Scientist: What is the starting design, and how does it sit?

Colleague: It is a 90-residue minibinder against the propeptide PepSY and peptidase M4 protein of Methylophaga lonarensis, possibly just one domain of it. All structures and binding outcomes here are computed, not measured.

Scientist: These are the sequences.

Target: MAMPGTLALADIDHRAARELRLSGKILPLERIIEVVREVKTGIIIETELEFEKGRYIYEVEILDDDGLVWEIELDAATAEILKIELDD

Starting binder: NKRIIKILEYFAYNILKPYYNKKEAKEYTKKFSEKSNFSKKTIISILKLFQKAYKELLKILEKDDPDDFKYQKFKQMKKQVEELIKKYEQ

Backbone model:
Amino acid sequence: MAMPGTLALADIDHRAARELRLSGKILPLERIIEVVREVKTGIIIETELEFEKGRYIYEVEILDDDGLVWEIELDAATAEILKIELDD
Amino acid sequence: NKRIIKILEYFAYNILKPYYNKKEAKEYTKKFSEKSNFSKKTIISILKLFQKAYKELLKILEKDDPDDFKYQKFKQMKKQVEELIKKYEQ
Repeated sequence: MAMPGTLALADIDHRAARELRLSGKILPLERIIEVVREVKTGIIIETELEFEKGRYIYEVEILDDDGLVWEIELDAATAEILKIELDD
Repeated sequence: NKRIIKILEYFAYNILKPYYNKKEAKEYTKKFSEKSNFSKKTIISILKLFQKAYKELLKILEKDDPDDFKYQKFKQMKKQVEELIKKYEQ
């Protein structure tokens, strides 16, 4: 299992994540997953919500058809893909 | 077949995670990766067990702690298990 992103200042408390979603500051996880599936086929094996450098980030790990794990980071407010990286 | 074994390991890990710390949960799921092959019938049976386990986990989360992000995570995991069952049964 891949470690959570260590560059994040702190993981977001899940209760706080609900408040952020209800207030419109982040998109629902379901919307983030739709965007991820547009760019990578596979099984989503992990999701985390983090706060980095003044913005909220969804981190999604997906296991592709070849058995490789990818980490995809998305801006949680916009679903913009910020990074796609092979996770050893 | 190595891919499906890895998927099963991950789903097992996520079911165990609420009950065990991360190290313990990973230790229990290692036993999936020690097997090199499962029959299609066995894979379907295991996926159905995961489906039931995720269903029960979601009931607990909905009642006791409506942590919307965690609930959404496991809801998506259950959906993926259901899609795999359909794939293997066709």

Which parts meet?

Colleague: Mainly binder helices 1 and 4. From helix 1, I7, Y10 and F11 cover a hydrophobic patch on the target's strands, made of I43, I45 and L63. Helix 4 runs along target residues 43 to 48 and the helical residues L29, I33 and R37.

Scientist: Take Q80Y. The binder's Q80 lies against target I43 and I44, hydrogen-bonding to R37 and the I44 backbone. What does tyrosine do?

Colleague: It ranks lower, so the starting design remains the baseline. The variant cannot be placed reliably on the target, which leaves its contacts unknown. Glutamine's amide can both donate and accept hydrogen bonds, and a bulky ring probably cannot match that geometry.

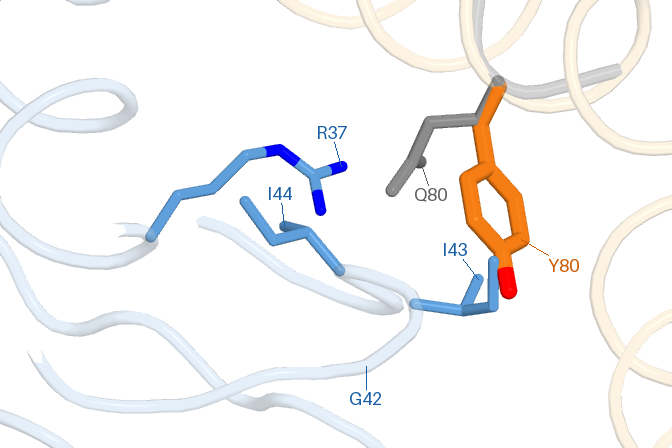
Q80Y overlaid on the earlier pose near target R37, I43 and I44, with the old side chain gray, the new one orange and target residues blue. The close-ups each come from a single predicted structure, whose polar contacts are dashed; some don't hold up in repeat predictions, and the text doesn't count them.

Scientist: And Q72V? Q72, in helix 4, rests against target L29.

Colleague: Computed binding goes up sharply, making this the baseline. Valine touches both L29 and E30, and binder D67 now leans on target R21. A compact nonpolar side chain likely suits the leucine better than a flexible polar one.

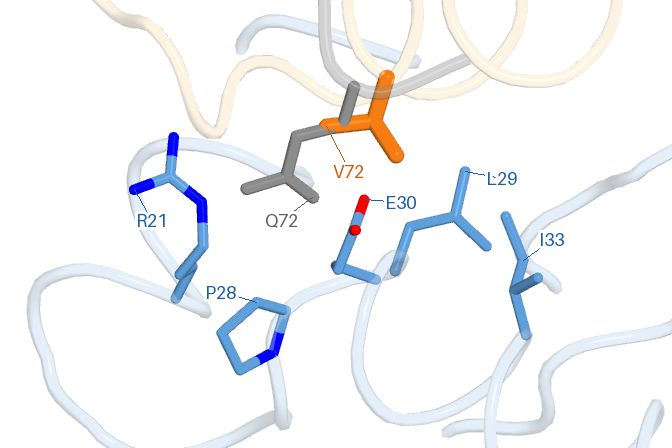
Q72V beside target L29, E30 and I33.

Scientist: The binder's D65, in a loop, forms salt bridges with target R18 and R21. How does D65N fare?

Colleague: It is predicted to be deleterious and is dropped. Asparagine only grazes R18, while binder D67 loses its nonpolar contact with R21 and M77 leaves target I45. Since the shape hardly changes, the arginines seem to need the negative charge.

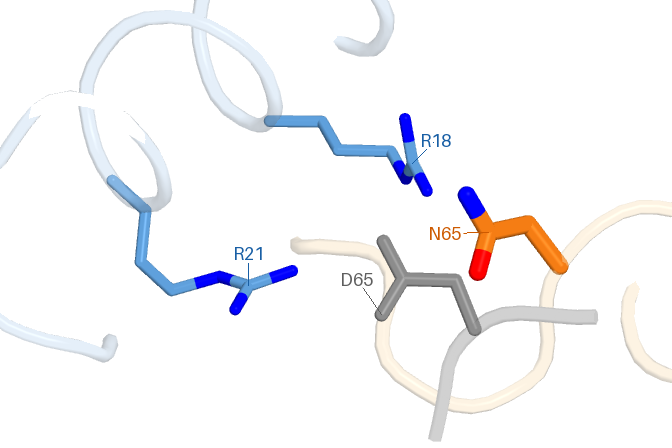
D65N with target R18 and R21.

Scientist: What about D67E+K73F+Q76E? Binder D67 touches target R21 and has a backbone hydrogen bond to it. K73 pairs with target E46 and bonds to the T47 backbone, and Q76 contacts I33.

Colleague: That design ranks higher and becomes the baseline. E67 forms a salt bridge with R21, F73 lies across target I45, E46 and T47, and E76 keeps I33 while pairing with R37. Binder M77 loses touch with I45. Covering the strand with a ring and matching the arginines with acids could both help, but their shares are not separated here.

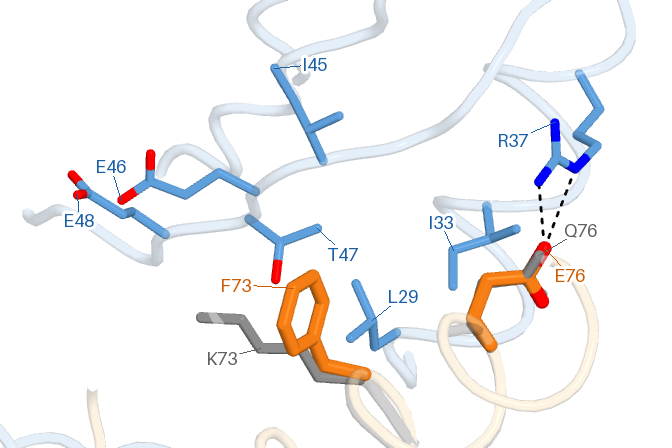
K73F and Q76E near target I33, R37, I45, E46 and T47.

Scientist: Suppose that E67, paired with target R21, is changed by E67A.

Colleague: The prediction is neutral, and the baseline keeps glutamate. Alanine gives up the salt bridge but makes a backbone hydrogen bond to R21. This charge appears dispensable, perhaps because binder D65 already serves that arginine.

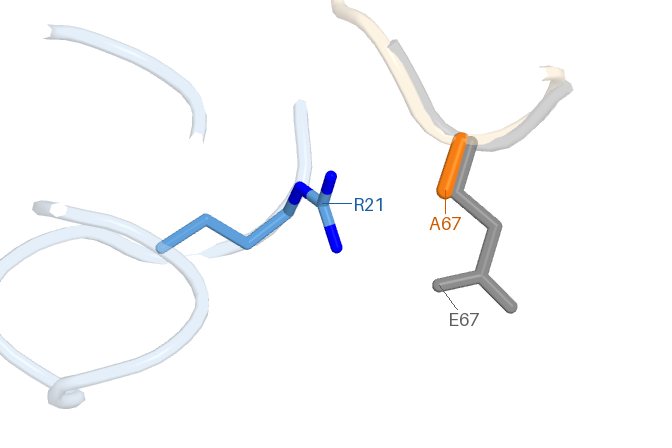
E67A next to target R21.

Scientist: Binder F69, in helix 4, nestles among target L29, T47, E48 and Y58. What comes of F69Y?

Colleague: It ranks about level, so phenylalanine stays. Tyrosine contacts target A17 and L29 instead, and binder R3 picks up target G67. The site seems to accommodate a hydroxyl without rewarding it.

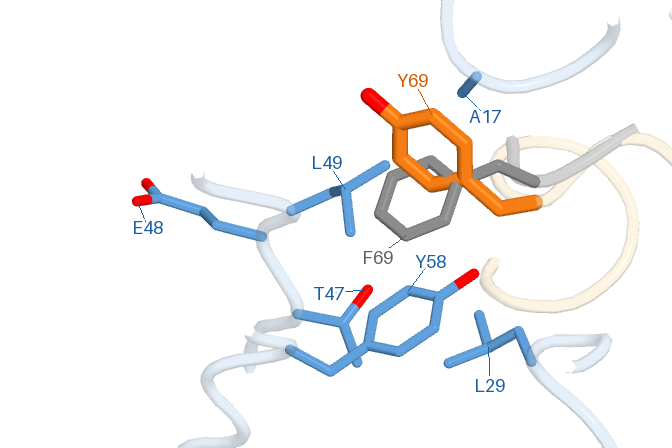
F69Y among target A17, L29, T47, E48 and Y58.

Scientist: Consider R3K+V72I. Binder R3 forms a salt bridge with the target's D65 and a hydrogen bond to the D64 backbone. V72 meets target L29 and E30.

Colleague: Computed binding goes down, and neither is kept. Lysine retains the salt bridge and bonds to the target's D65 backbone instead, isoleucine has the same neighbours as valine, and the binder shifts position. Extra bulk at 72 might cause that shift, but the contacts do not single out either substitution.

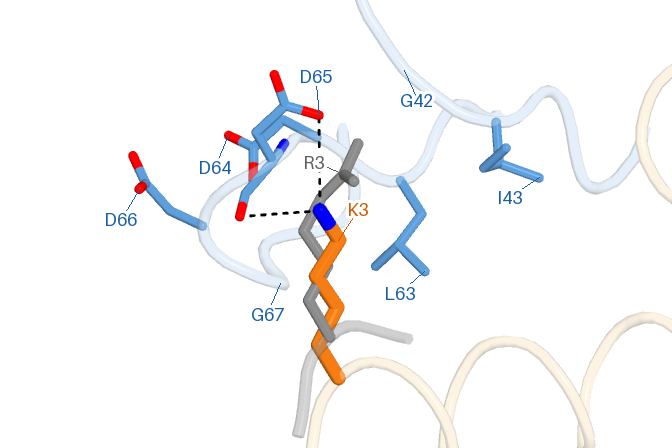
R3K near target L63, D64 and D65.

Scientist: How about Y10M+F73M? Binder Y10 covers target I45 and V69, and F73 spans I45 to T47.

Colleague: The ranking hardly moves, and the baseline stands. M10 keeps only I45, and M73 touches L29 and T47. Binder Y13 gains a hydrogen bond to target E46 and R3 reaches L63 and G67, while K6 loses its bond to G67 and F11 leaves I43. Flexible nonpolar chains can apparently replace these rings, though gains and losses may be cancelling.

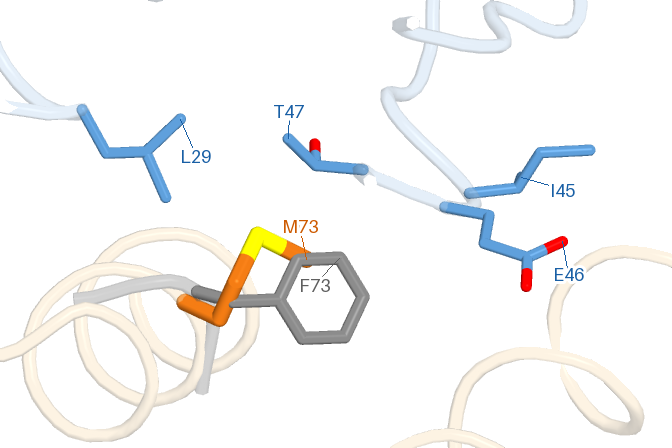
F73M with target L29, I45, E46 and T47.

Scientist: And K6P+K22R+F69Y? Binder K6 lies on target L63 and bonds to the G67 backbone. K22 has no consistent partner, and F69 sits among L29, T47, E48 and Y58.

Colleague: This one ranks lower and is set aside. P6 just brushes L63, and R22 finds no partner either. Y69 keeps phenylalanine's neighbours this time and adds hydrogen bonds to T47 and E48. Binder R3 loses its bond to target D64, and Y10 leaves V69. As F69Y alone is neutral, proline is the natural suspect: it lacks lysine's reach and tends to distort helices.

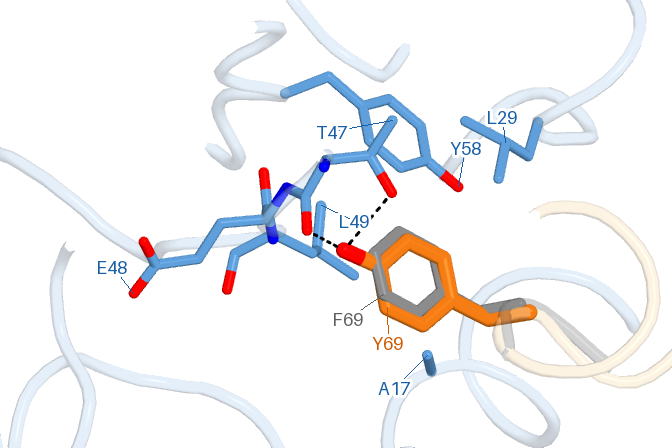
F69Y with target L29, T47, E48 and Y58.

Scientist: What does R3H do, given R3's links to target D64 and D65?

Colleague: Computed binding holds steady, and arginine stays. Histidine rests against target L63 and D65 with neither the salt bridge nor the hydrogen bond. Binder Y10 takes up a contact with L63 as I7 loses one. So position 3 does not seem to require a positive charge.

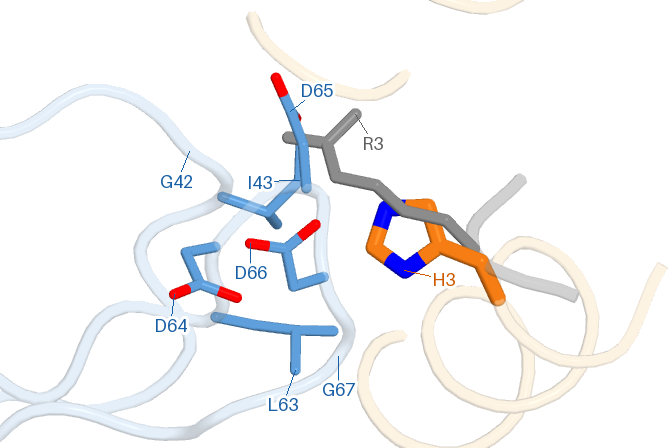
R3H beside target L63, D64 and D65.

Scientist: Now K6R+Y10H+D68L. Binder K6 meets target L63 and G67, Y10 covers I45 and V69, and the loop residue D68 hydrogen-bonds to target H14.

Colleague: Together they are predicted to be deleterious, so the baseline is unchanged. R6 keeps the G67 bond and pairs with target D88 but leaves L63. H10 touches only I45. L68 contacts H14 and R18 without a hydrogen bond, and binder R3 gains L63 and G67. A more polar residue over the hydrophobic patch could be the cost, as could removing an acid near the target's basic helix.

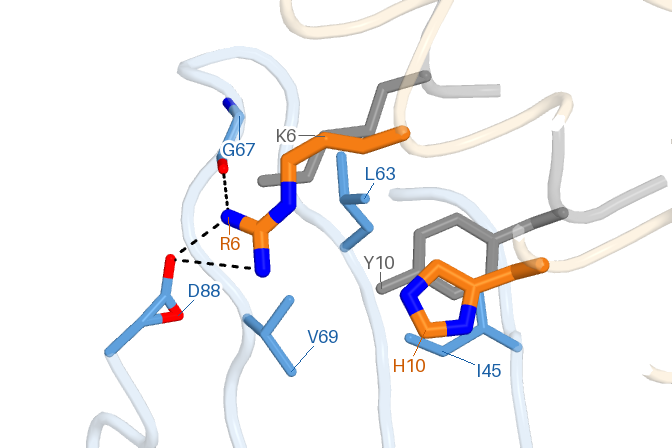
K6R and Y10H near target I45, L63, G67, V69 and D88.

Scientist: What of V72E+E76Q+L84F? Binder V72 sits against target L29 and E30, E76 touches I33 and pairs with R37, and L84 only skims I43.

Colleague: That design ranks much lower and is discarded. E72 still meets L29 but puts a negative charge beside target E30. Q76 keeps I33 without the salt bridge, and F84 settles against I43. Repulsion at 72 is a plausible cause, although it is not tested alone.

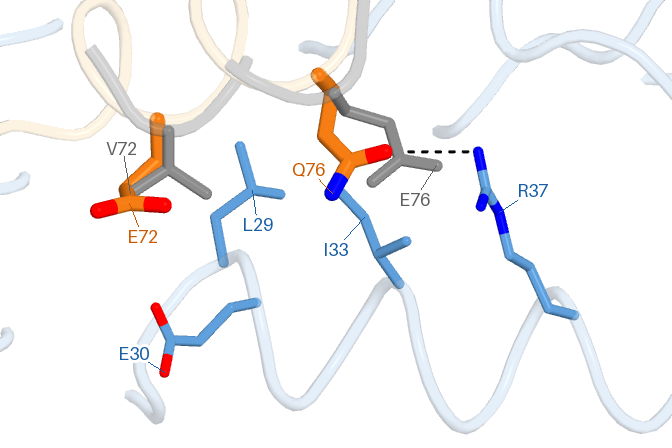
V72E and E76Q with target L29, E30, I33 and R37.

Scientist: Take N21G+F69M. The binder's N21 is in a loop with no regular target contact, and F69 touches L29, T47, E48 and Y58.

Colleague: Computed binding goes up, and the pair enters the baseline. Methionine keeps L29, E48 and Y58 and trades T47 for L49. G21 still has no partner, but neighbouring K22 gains a salt bridge to target D11, and binder E67 draws against R21. Methionine may mould to the site better than a ring, or glycine may let the loop adjust. Either could be responsible.

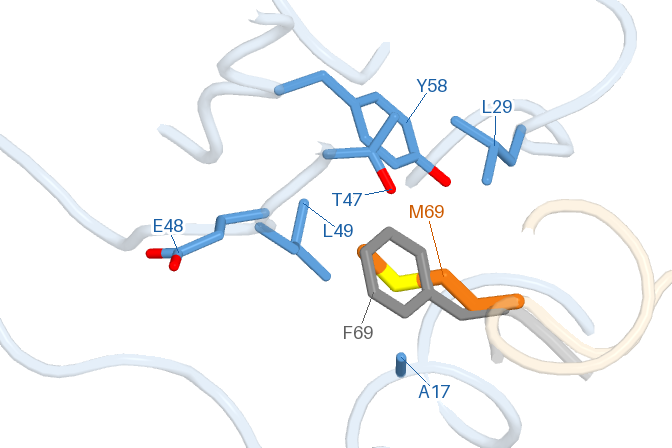
F69M among target L29, T47, E48, L49 and Y58.

Scientist: And K17R+E76L? Binder K17 is now only marginally in touch with target E46, while E76 engages I33 and R37.

Colleague: They are predicted to be neutral and are not adopted. R17 forms a salt bridge with E46, and L76 gives up R37 to lie against I33 and I44. Binder P18 gains a backbone hydrogen bond with target A8, and M77 loses I44. The bridge to R37 therefore looks replaceable, at least alongside these gains.

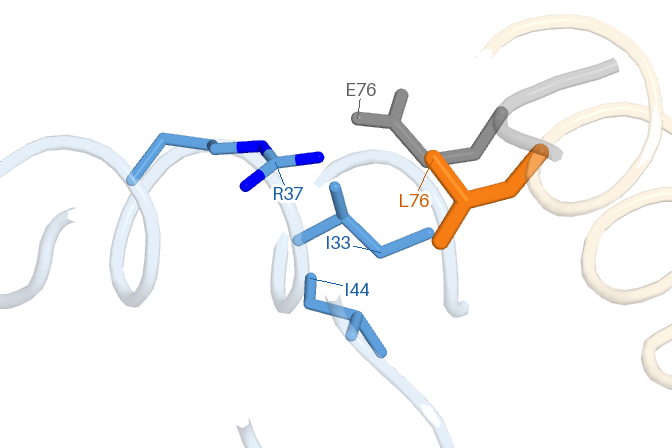
E76L near target I33, R37 and I44.

Scientist: Binder K31, in helix 2, makes no lasting contact with the target. What happens with K31V?

Colleague: It ranks much the same, so lysine remains. Valine stays off the interface too, which probably explains the result. The salt bridge from binder K22 to target D11 disappears at no evident cost.

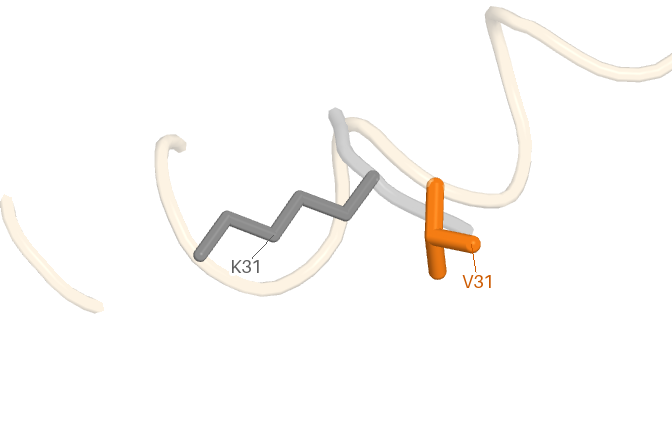
K31V with the old binder overlaid on the new pose and no target residue close enough to draw.

Scientist: And F74Y? Binder F74 is in helix 4 but does not consistently touch the target.

Colleague: Computed binding is essentially unchanged, and so is the baseline. Tyrosine finds no partner for its hydroxyl on the target. The K22 bridge to D11 vanishes again, suggesting that it contributes little.

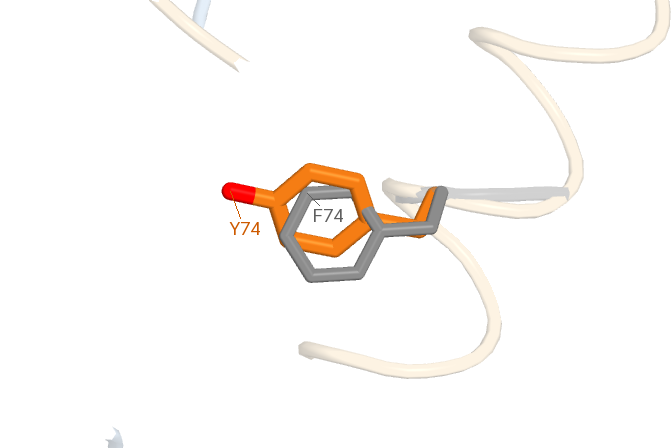
F74Y with the old binder overlaid on the new pose and no target residue near enough to show.

Scientist: Which design is best overall?

Colleague: The one carrying N21G+D67E+F69M+Q72V+K73F+Q76E. It ranks far above the start, with a confidently predicted interface.

Final binder: NKRIIKILEYFAYNILKPYYGKKEAKEYTKKFSEKSNFSKKTIISILKLFQKAYKELLKILEKDDPEDMKYVFFKEMKKQVEELIKKYEQ

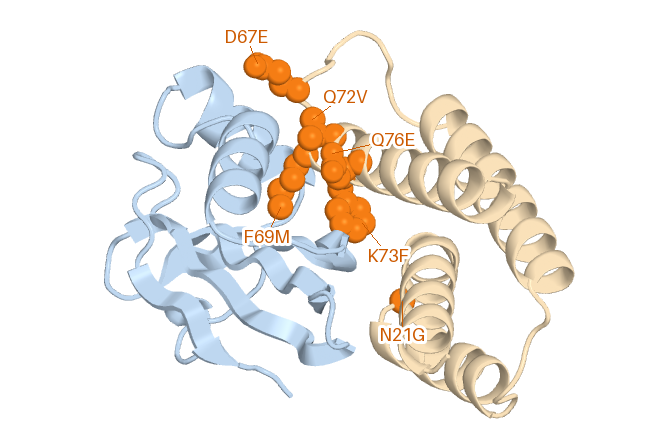
The whole final complex, with the target pale blue, the binder pale orange and side chains that differ from the start as orange spheres.

Scientist: So what does this target want from a binder?

Colleague: The predictions favor a nonpolar centre with selected polar anchors. The clearest gain is a small hydrophobic residue, valine, at binder position 72 against target L29. Around it, the best design has methionine at 69 and phenylalanine at 73, while I7, Y10 and F11 cover the patch formed by target I43, I45 and L63. The anchors are an acid at binder 65, facing target R18 and R21, and glutamine at 80, bonding to R37 and the I44 backbone. Binder positions 3, 67 and 76 appear more forgiving.

The predictions argue against neutralizing binder D65 or putting tyrosine at 80. Less certainly, because these come in combinations, they disfavor an acid at 72 beside target E30, proline in helix 1, and more polar residues over the hydrophobic patch.